# Designing a minibinder against leucine-responsive regulatory protein

The target was leucine-responsive regulatory protein from the Bacteroidota/Chlorobiota group.

Target sequence: MFQTQPYYMDLKDKMILSIIQEDSTYSVKEIAEKIGLTFTPTYERIKQLEKQGIIEKYVGLLNREKLGLNIVVYCNVRLKEQSQKVLETFEKNIGKHDEVQEIISLSGEYDYMLKIIAKDINSYNEFAVNIISNIPNIGQYHSSIVLHEVKKSTKFKIDLG

Starting binder: GESEALKKLRKILELMAEIYEEFKKQEKDDDDDDDKKKLKGLEFFFDAETGEPKVIYRTEDADGDETERVLRAR

Co-folded model of the target and the binder:
């Protein structure tokens, strides 16, 4: 009939996720050795985690400073109104700019928080003047310049117990 | 033609850039200047309805005393 399986994960699946989220360059054989299984059951578990969307995708994490991207800004945005059409227009207009790494819808006083990456402070200033200020329905925005990144992690806590 | 609001925005953003660069230089400079301060926060606000931007920055001196300054385009 239907087999709507909840995302059941046993200890071995959780160990796989813990390893992969830290470093995904390990071979299936290396992962199998670390979790105490052979190749085939490890491979099948990984493929099932991918199929179910628990492993969403694989990406390389880049060092932005070595790419010359030295400025990070968190920008809170309040629109003049919050109708669905106005929200969608804002999201469309801001979302096409590669400088904007994150667009997060917020509850509370601001409608969105943006994470903006730029080469230097002057490049950010040009983005603010030429892009943000020209988006329809901007009401207020508040930008905080990141002084340094104390902790930056993609890891999720995985309860192995 | 650039609008008056846009000119204010550019001016205050230039001030923000000068503040940022000044304190980045001080972090790099190992000179033991007793007036040396640390940047603890740098924020920019813009209100499109009033056209009024401002910058707020906070510094900490060698004694750990914090000062907050508000700059407006005028």
């Amino acid at each position: 009939m239907f087999q709507t399986q909840p995302y059941y994960m046993d200890l071995k699946d959780k160990m796989i996720l813990s390893i992969i989220q830290e470093d995904s360059t390990y071979s299936v054989k290396e992962i199998a050795e670390k979790i105490g299984l052979t190749f085939t059951p490890t491979y099948e578990r990984i493929k099932q985690l991918e199929k179910q969307g628990i492993i969403e995708k694989y990406v390389g994490l880049l060092n932005r400073e070595k790419l010359g991207l030295n400025i990070v800004v968190y920008c809170n945005v309040r629109l003049k109104e919050q109708s669905q059409k106005v929200l969608e227009t804002f999201e469309k207009n801001i979302g096409k700019h590669d400088e904007v790494q994150e667009i997060i819808s917020l509850s509370g006083e601001y409608d969105y928080m943006l994470k903006i990456i730029a080469k230097d402070i002057n490049s950010y200033n040009e983005f603010a003047v030429n892009i943000i200020s020209n988006i329809p329905n901007i009401g207020q925005y508040h930008s905080s310049i990141v002084l340094h990144e104390v902790k930056k992690s993609t890891k999720f806590k995985i309860d192995l117990g | 033609g650039e609008s008056e609001a846009l000119k204010k925005l550019r001016k205050i953003l230039e001030l923000m850039a000068e503040i940022y660069e000044e304190f980045k230089k001080q972090e790099k400079d190992d000179d033991d200047d007793d007036d040396k301060k640390k940047l603890k926060g740098l924020e920019f606000f813009f209100d499109a309805e009033t056209g009024e931007p401002k910058v707020i920055y906070r510094t900490e001196d060698a004694d750990g005393d914090e000062t907050e300054r508000v700059l407006r385009a005028r």

All structures and binding effects here were computed rather than measured, and they may be mistaken.

Variant 1. L13Q/L42Q replaced two binder leucines: Leu13, in the first helix against target Asn125, and Leu42, in the first strand against target Ile145. Modelled with the target, the variant seemed a far weaker binder than the start. It found no reliable docking position, perhaps because polar glutamines disrupted hydrophobic packing.

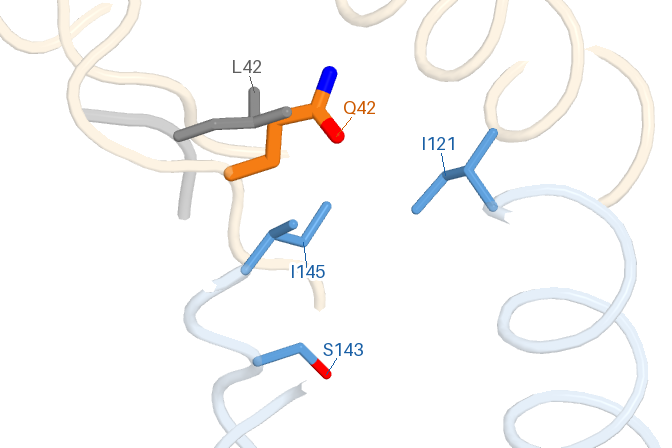
L42Q near target Ile121, Ser143 and Ile145, with the old side chain gray, the new one orange and target residues blue. Throughout, dashed lines are the polar contacts of just the one model drawn; some don't hold up in repeat predictions, and the text doesn't count them.

Variant 2. L9N/Y20V/E21V/L42G changed Leu42 and three helix residues: Leu9 touched target Val129, Tyr20 touched target Ile71, Ile121 and Ile145, and Glu21 touched target Ile121. Introduced into the running best, these changes produced a large predicted loss in binding. No dependable complex emerged, possibly because the smaller side chains left the target's isoleucines uncovered.

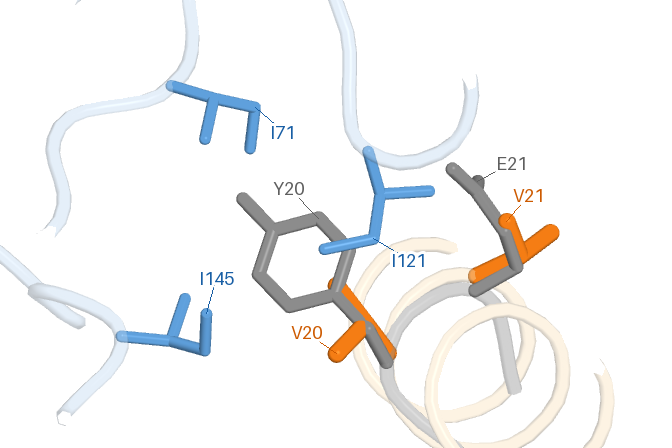
Y20V/E21V overlaid on the earlier design's pose, with target Ile71, Ile121 and Ile145.

Variant 3. L6R/R10W/E43I/A48I altered Leu6, grazing target Val129; Arg10, salt-bridged to target Glu126; Glu43, hydrogen-bonded to target His142; and loop residue Ala48, against target Ile138 and Gly139. The variant was predicted to bind much less strongly than the running best. Arg6 bonded to target Asn130, but the salt bridge and His142 bond disappeared, plausibly a poor trade.

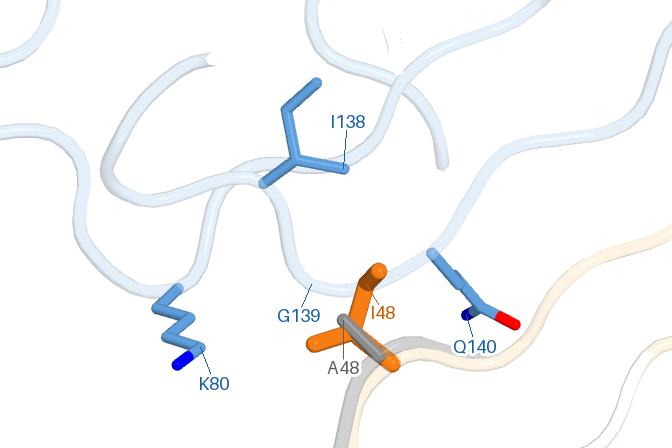
A48I with target Lys80, Ile138, Gly139 and Gln140.

Variant 4. L42W enlarged the strand residue that met target Ile145 through both backbone and side chain. This made the design a worse predicted binder. Trp42 kept both interactions, but Met16 lost target Tyr124 and Tyr20 lost target Ile145, suggesting that the bulky ring crowded the helix.

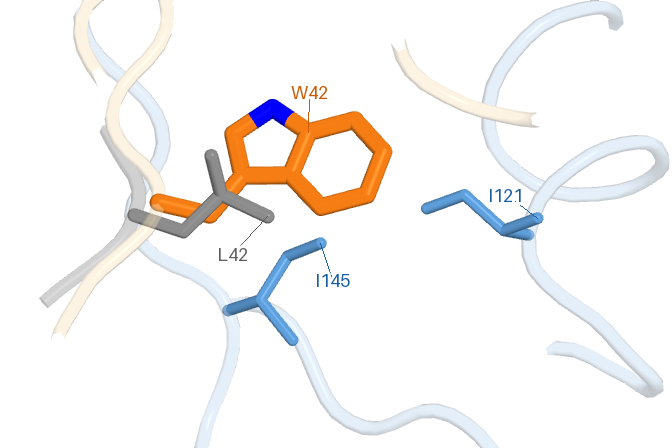
L42W with target Ile121 and Ile145.

Variant 5. L42I put leucine's isomer against the same target Ile145. In the modelled complex, binding seemed about the same, and Leu42 stayed. Ile42 preserved the backbone bond and packing, although Glu43 lost some contacts. A medium-sized aliphatic side chain apparently suited this spot.

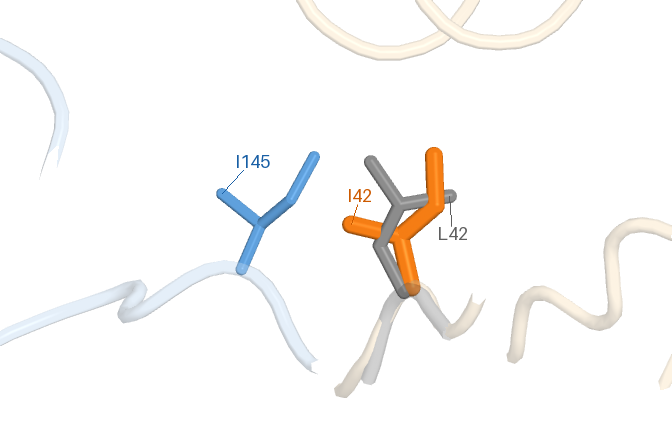
L42I beside target Ile145.

Variant 6. L9N placed a small amide where the helix's leucine had rested on target Val129. The change produced a predicted gain in binding and joined the running best. Asn9 hydrogen-bonded to target Ser133, suggesting that a polar partner served this site better than hydrophobic contact did. The accompanying changes had evidently masked any benefit in variant 2.

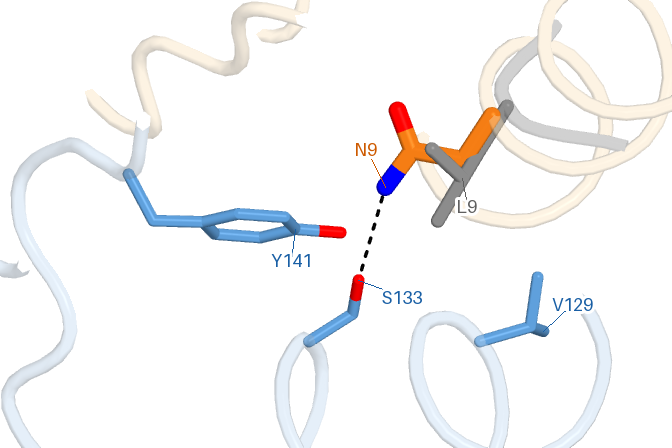
L9N with target Val129, Ser133 and Tyr141.

Variant 7. R10I/L13P/E43N/A48G changed residues contacting target Glu126, Asn125, His142 and Gly139, respectively. Computed binding was far weaker than for the running best. Asn43 bonded to target His142 and Ser144, but the salt bridge vanished, and Asn9 and Met16 lost contacts. Proline may have distorted the helix, though its effect was not isolated.

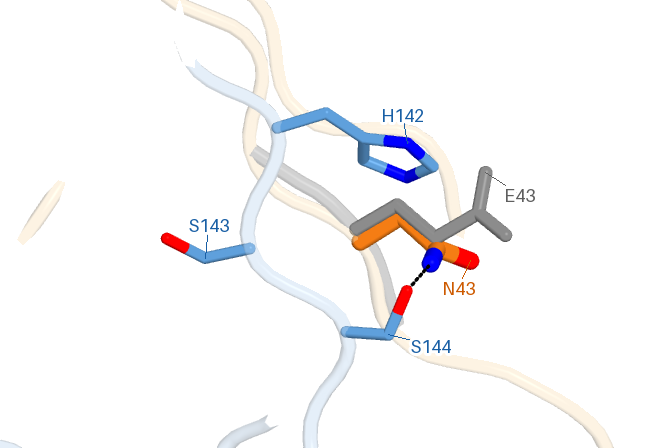
E43N with target His142, Ser143 and Ser144.

Variant 8. F44L removed a ring from the strand, where Phe44 lay against target Tyr141 and shared a backbone bond with target Ser143. The change worsened predicted binding. Leu44 retained both contacts, but Arg10's salt bridge and Met16's contact with target Ile121 were lost. The ring may have helped position the helix.

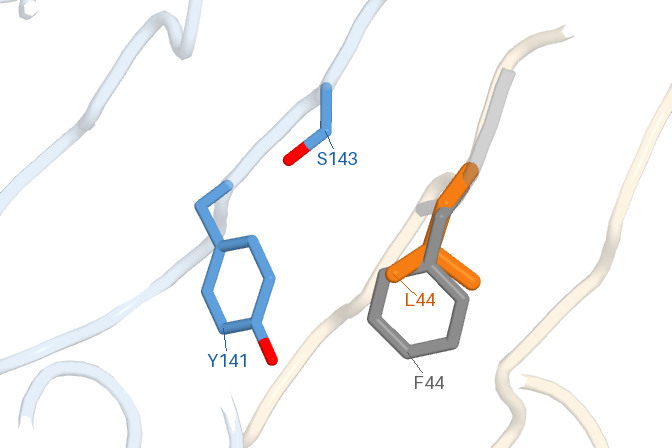
F44L with target Tyr141 and Ser143.

Variant 9. M16F/E43S/K54M/R72Y changed Met16, against target Ile121, Tyr124 and Ile145; Glu43, against target His142 and Ser144; and two residues on later strands without lasting target contacts. The modelled variant seemed no different as a binder and was set aside. Phe16 lost target Ile145 while Ser43 bonded to target Ser144, so gains and losses may have cancelled.

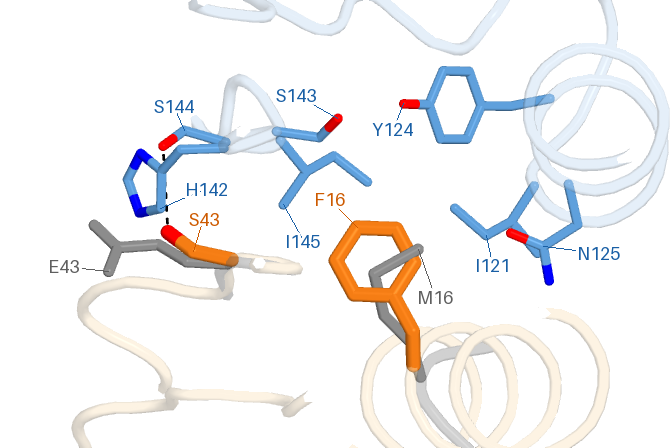
M16F/E43S with target Ile121, Tyr124, His142, Ser144 and Ile145.

Variant 10. F46W enlarged a strand residue whose ring and backbone both met target Tyr141. It produced essentially no net change in predicted binding, and the running best stood. Trp46 also reached target Ile138, so there was apparently room for a larger ring but little reward.

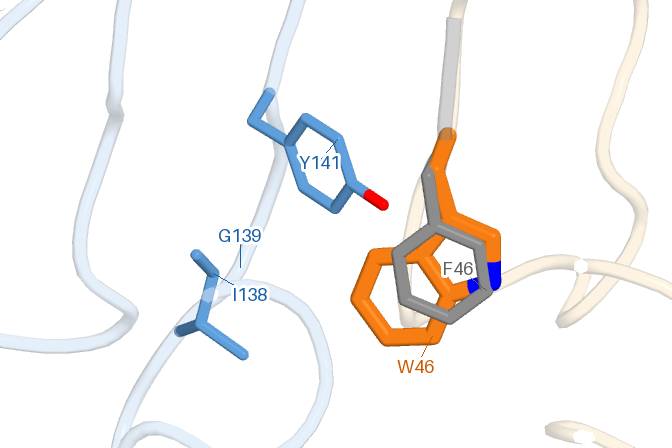
F46W with target Ile138, Gly139 and Tyr141.

Variant 11. L13H/E43S/F46W/I56T changed the residues against target Asn125, His142 and Tyr141, plus second-strand Ile56, which had no stable target contact. The variant was predicted to bind more strongly and became the running best. His13 hydrogen-bonded to target Asn125 and Tyr141 and touched Val129, while Asn9 switched from target Ser133 to Tyr141. Histidine can both donate and accept hydrogen bonds, making this network a plausible explanation, but L13H was never tested alone.

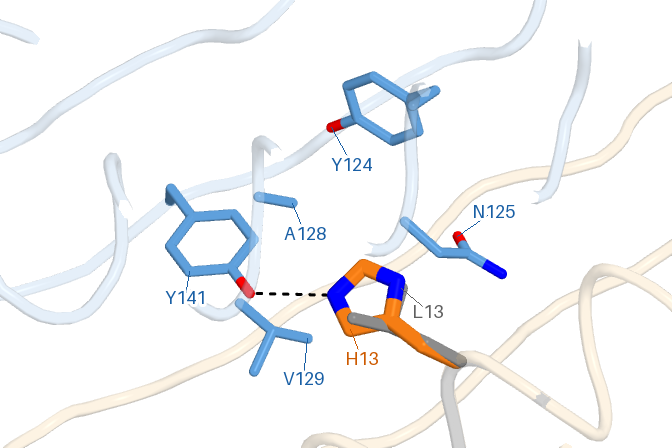
L13H with target Asn125, Val129 and Tyr141.

Variant 12. M16N shortened the helix residue lying on target Tyr124 and Ile145. This made the design bind worse in the prediction. Asn16 only brushed the target, probably being too short and polar for this hydrophobic patch.

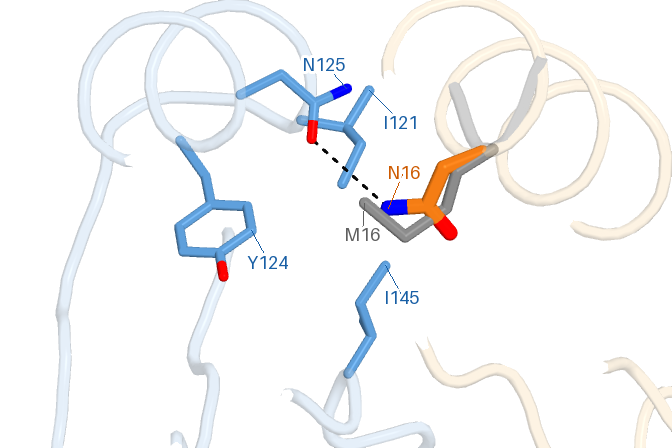
M16N with target Ile121, Tyr124, Asn125 and Ile145.

Variant 13. E14N/A17R/D47E/E49Y changed Ala17, on target Ile121; Asp47, on target Gln140; and two glutamates skimming target Asn125 and Gly139. Modelled in complex, the variant appeared to be a weaker binder. Arg17 added a bond to target Asn122 and Glu47 kept its partner, so the contacts offered no clear explanation.

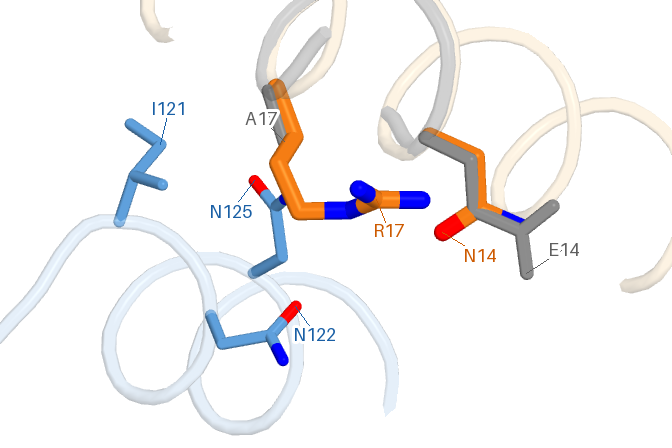
A17R/E14N with target Ile121, Asn122 and Asn125.

Variant 14. A48K/P53A replaced the loop alanine on target Gly139 and a second-strand proline without a steady target partner. Together they produced a predicted gain in binding and were carried forward. Lys48 kept the backbone bond and Asp47 gained a hydrogen bond to target Gln140, although Arg10 lost its salt bridge. The loop may have settled more favorably, but neither change could be credited alone.

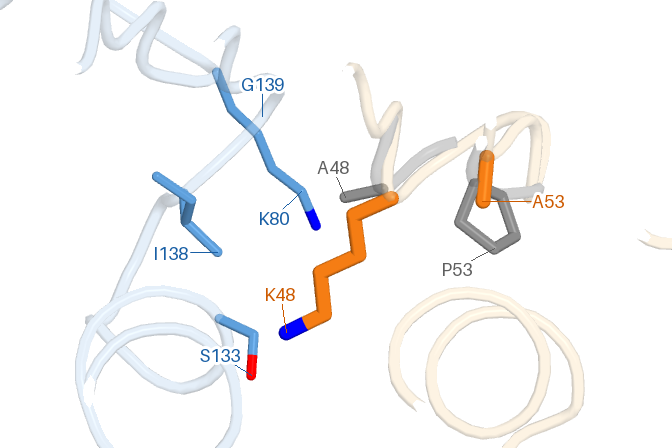
A48K/P53A with target Lys80, Ser133, Ile138 and Gly139.

Variant 15. F45L changed the strand residue spanning target Gln140 and His142. The variant was expected to bind less strongly than the running best. Leu45 touched the same partners, leaving the cause uncertain, though a flat ring may have covered them better.

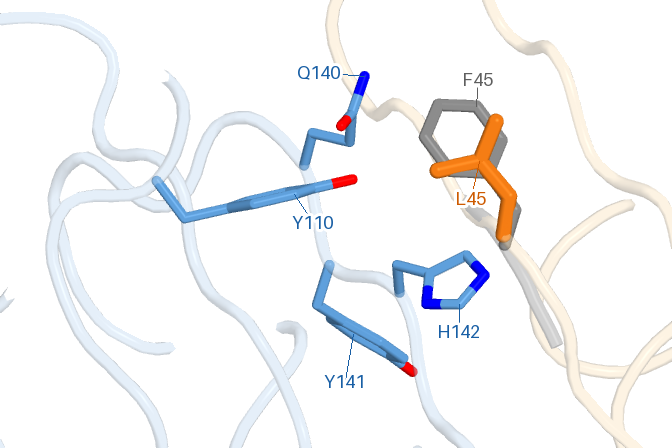
F45L with target Tyr110, Gln140, Tyr141 and His142.

Variant 16. L6K/K40I/L42G/F45I changed the peripheral Leu6 and Lys40, along with Leu42, on target Ile145, and Phe45, on target Gln140 and His142. The combination made predicted binding far worse. Lys6 bonded to target Ser133 and Asn134, but Gly42 lost both its packing and its backbone bond. Flexible glycine likely loosened the strand, and losing the Phe45 ring may have added to the cost.

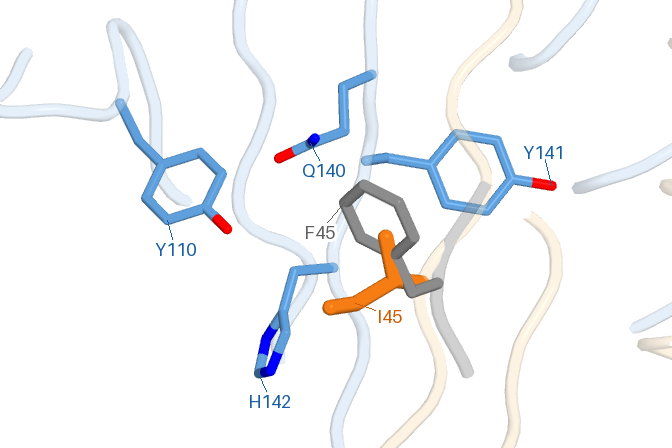
F45I with target Tyr110, Gln140, Tyr141 and His142.

Variant 17. M16L put a branched side chain where methionine met target Tyr124 and Ile145. The modelled variant seemed to bind about equally well, and Met16 stayed. Leu16 kept target Ile145 while His13 picked up target Tyr124. Given the asparagine result, hydrophobic character probably mattered more here than exact shape.

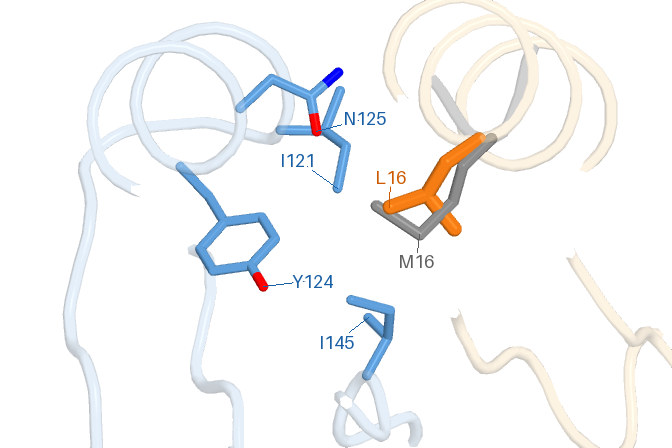
M16L with target Ile121, Tyr124, Asn125 and Ile145.

Variant 18. K7R exchanged positive residues at a helix position with no persistent target contact. It produced no appreciable change in computed binding and was not kept. Arg7 likewise found no partner, and a new bond from Lys48 to the backbone of target Ser133 apparently added little.

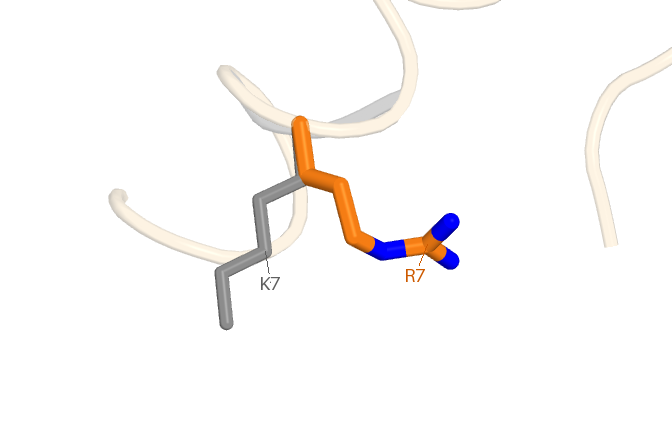
K7R, with no target residue close enough to draw.

Variant 19. L6W/H13F/Y20R/F45M changed peripheral Leu6; His13, bonded to target Asn125 and Tyr141; Tyr20, on the target's isoleucines; and Phe45, on target Gln140 and His142. Predicted binding fell far below the running best. Phe13 lacked histidine's hydrogen bonds, Arg20 lost target Ile145, and Met45 kept its partners without a ring. Any of these could have contributed.

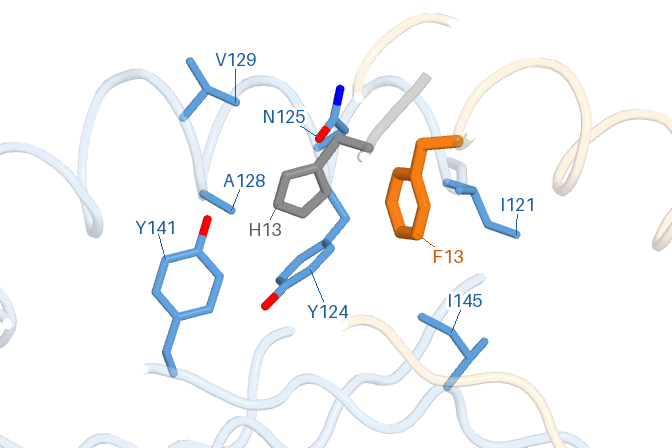
H13F with target Tyr124, Asn125, Val129 and Tyr141.

The best design overall was variant 14, which carried L9N/L13H/E43S/F46W/A48K/P53A/I56T. It had a confidently modelled interface and was predicted to bind far better than the start.

Final binder: GESEALKKNRKIHELMAEIYEEFKKQEKDDDDDDDKKKLKGLSFFWDKETGEAKVTYRTEDADGDETERVLRAR

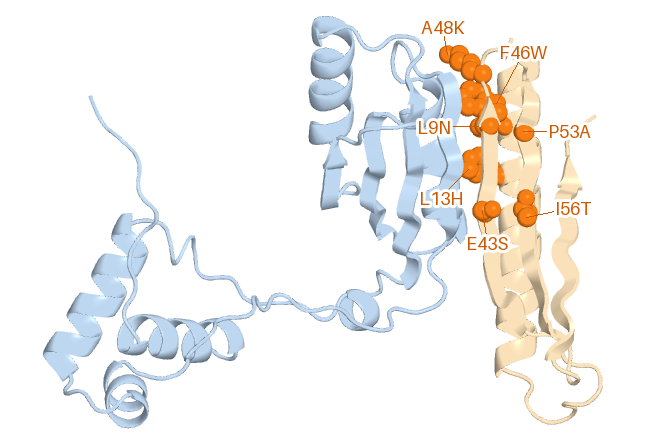
The final complex, with the target pale blue, the binder pale orange and side chains that differ from the start as orange spheres.

Against this target, the predictions favored a binder strand and loop whose residues 42, 44, 46 and 48 made backbone bonds to target Ile145, Ser143, Tyr141 and Gly139. That strand did best with leucine or isoleucine at 42, phenylalanine at 44 and 45, and an aromatic ring at 46. On the binder's helix, the predictions favored asparagine at 9 and a hydrophobic residue at 16. Combined changes also pointed, less directly, to histidine at 13 for target Asn125 and Tyr141, and tyrosine at 20 over the target's isoleucines. The predictions argued against tryptophan at 42, leucine at 44 or 45 and asparagine at 16, and more tentatively against glycine or glutamine at 42 and proline within the helix.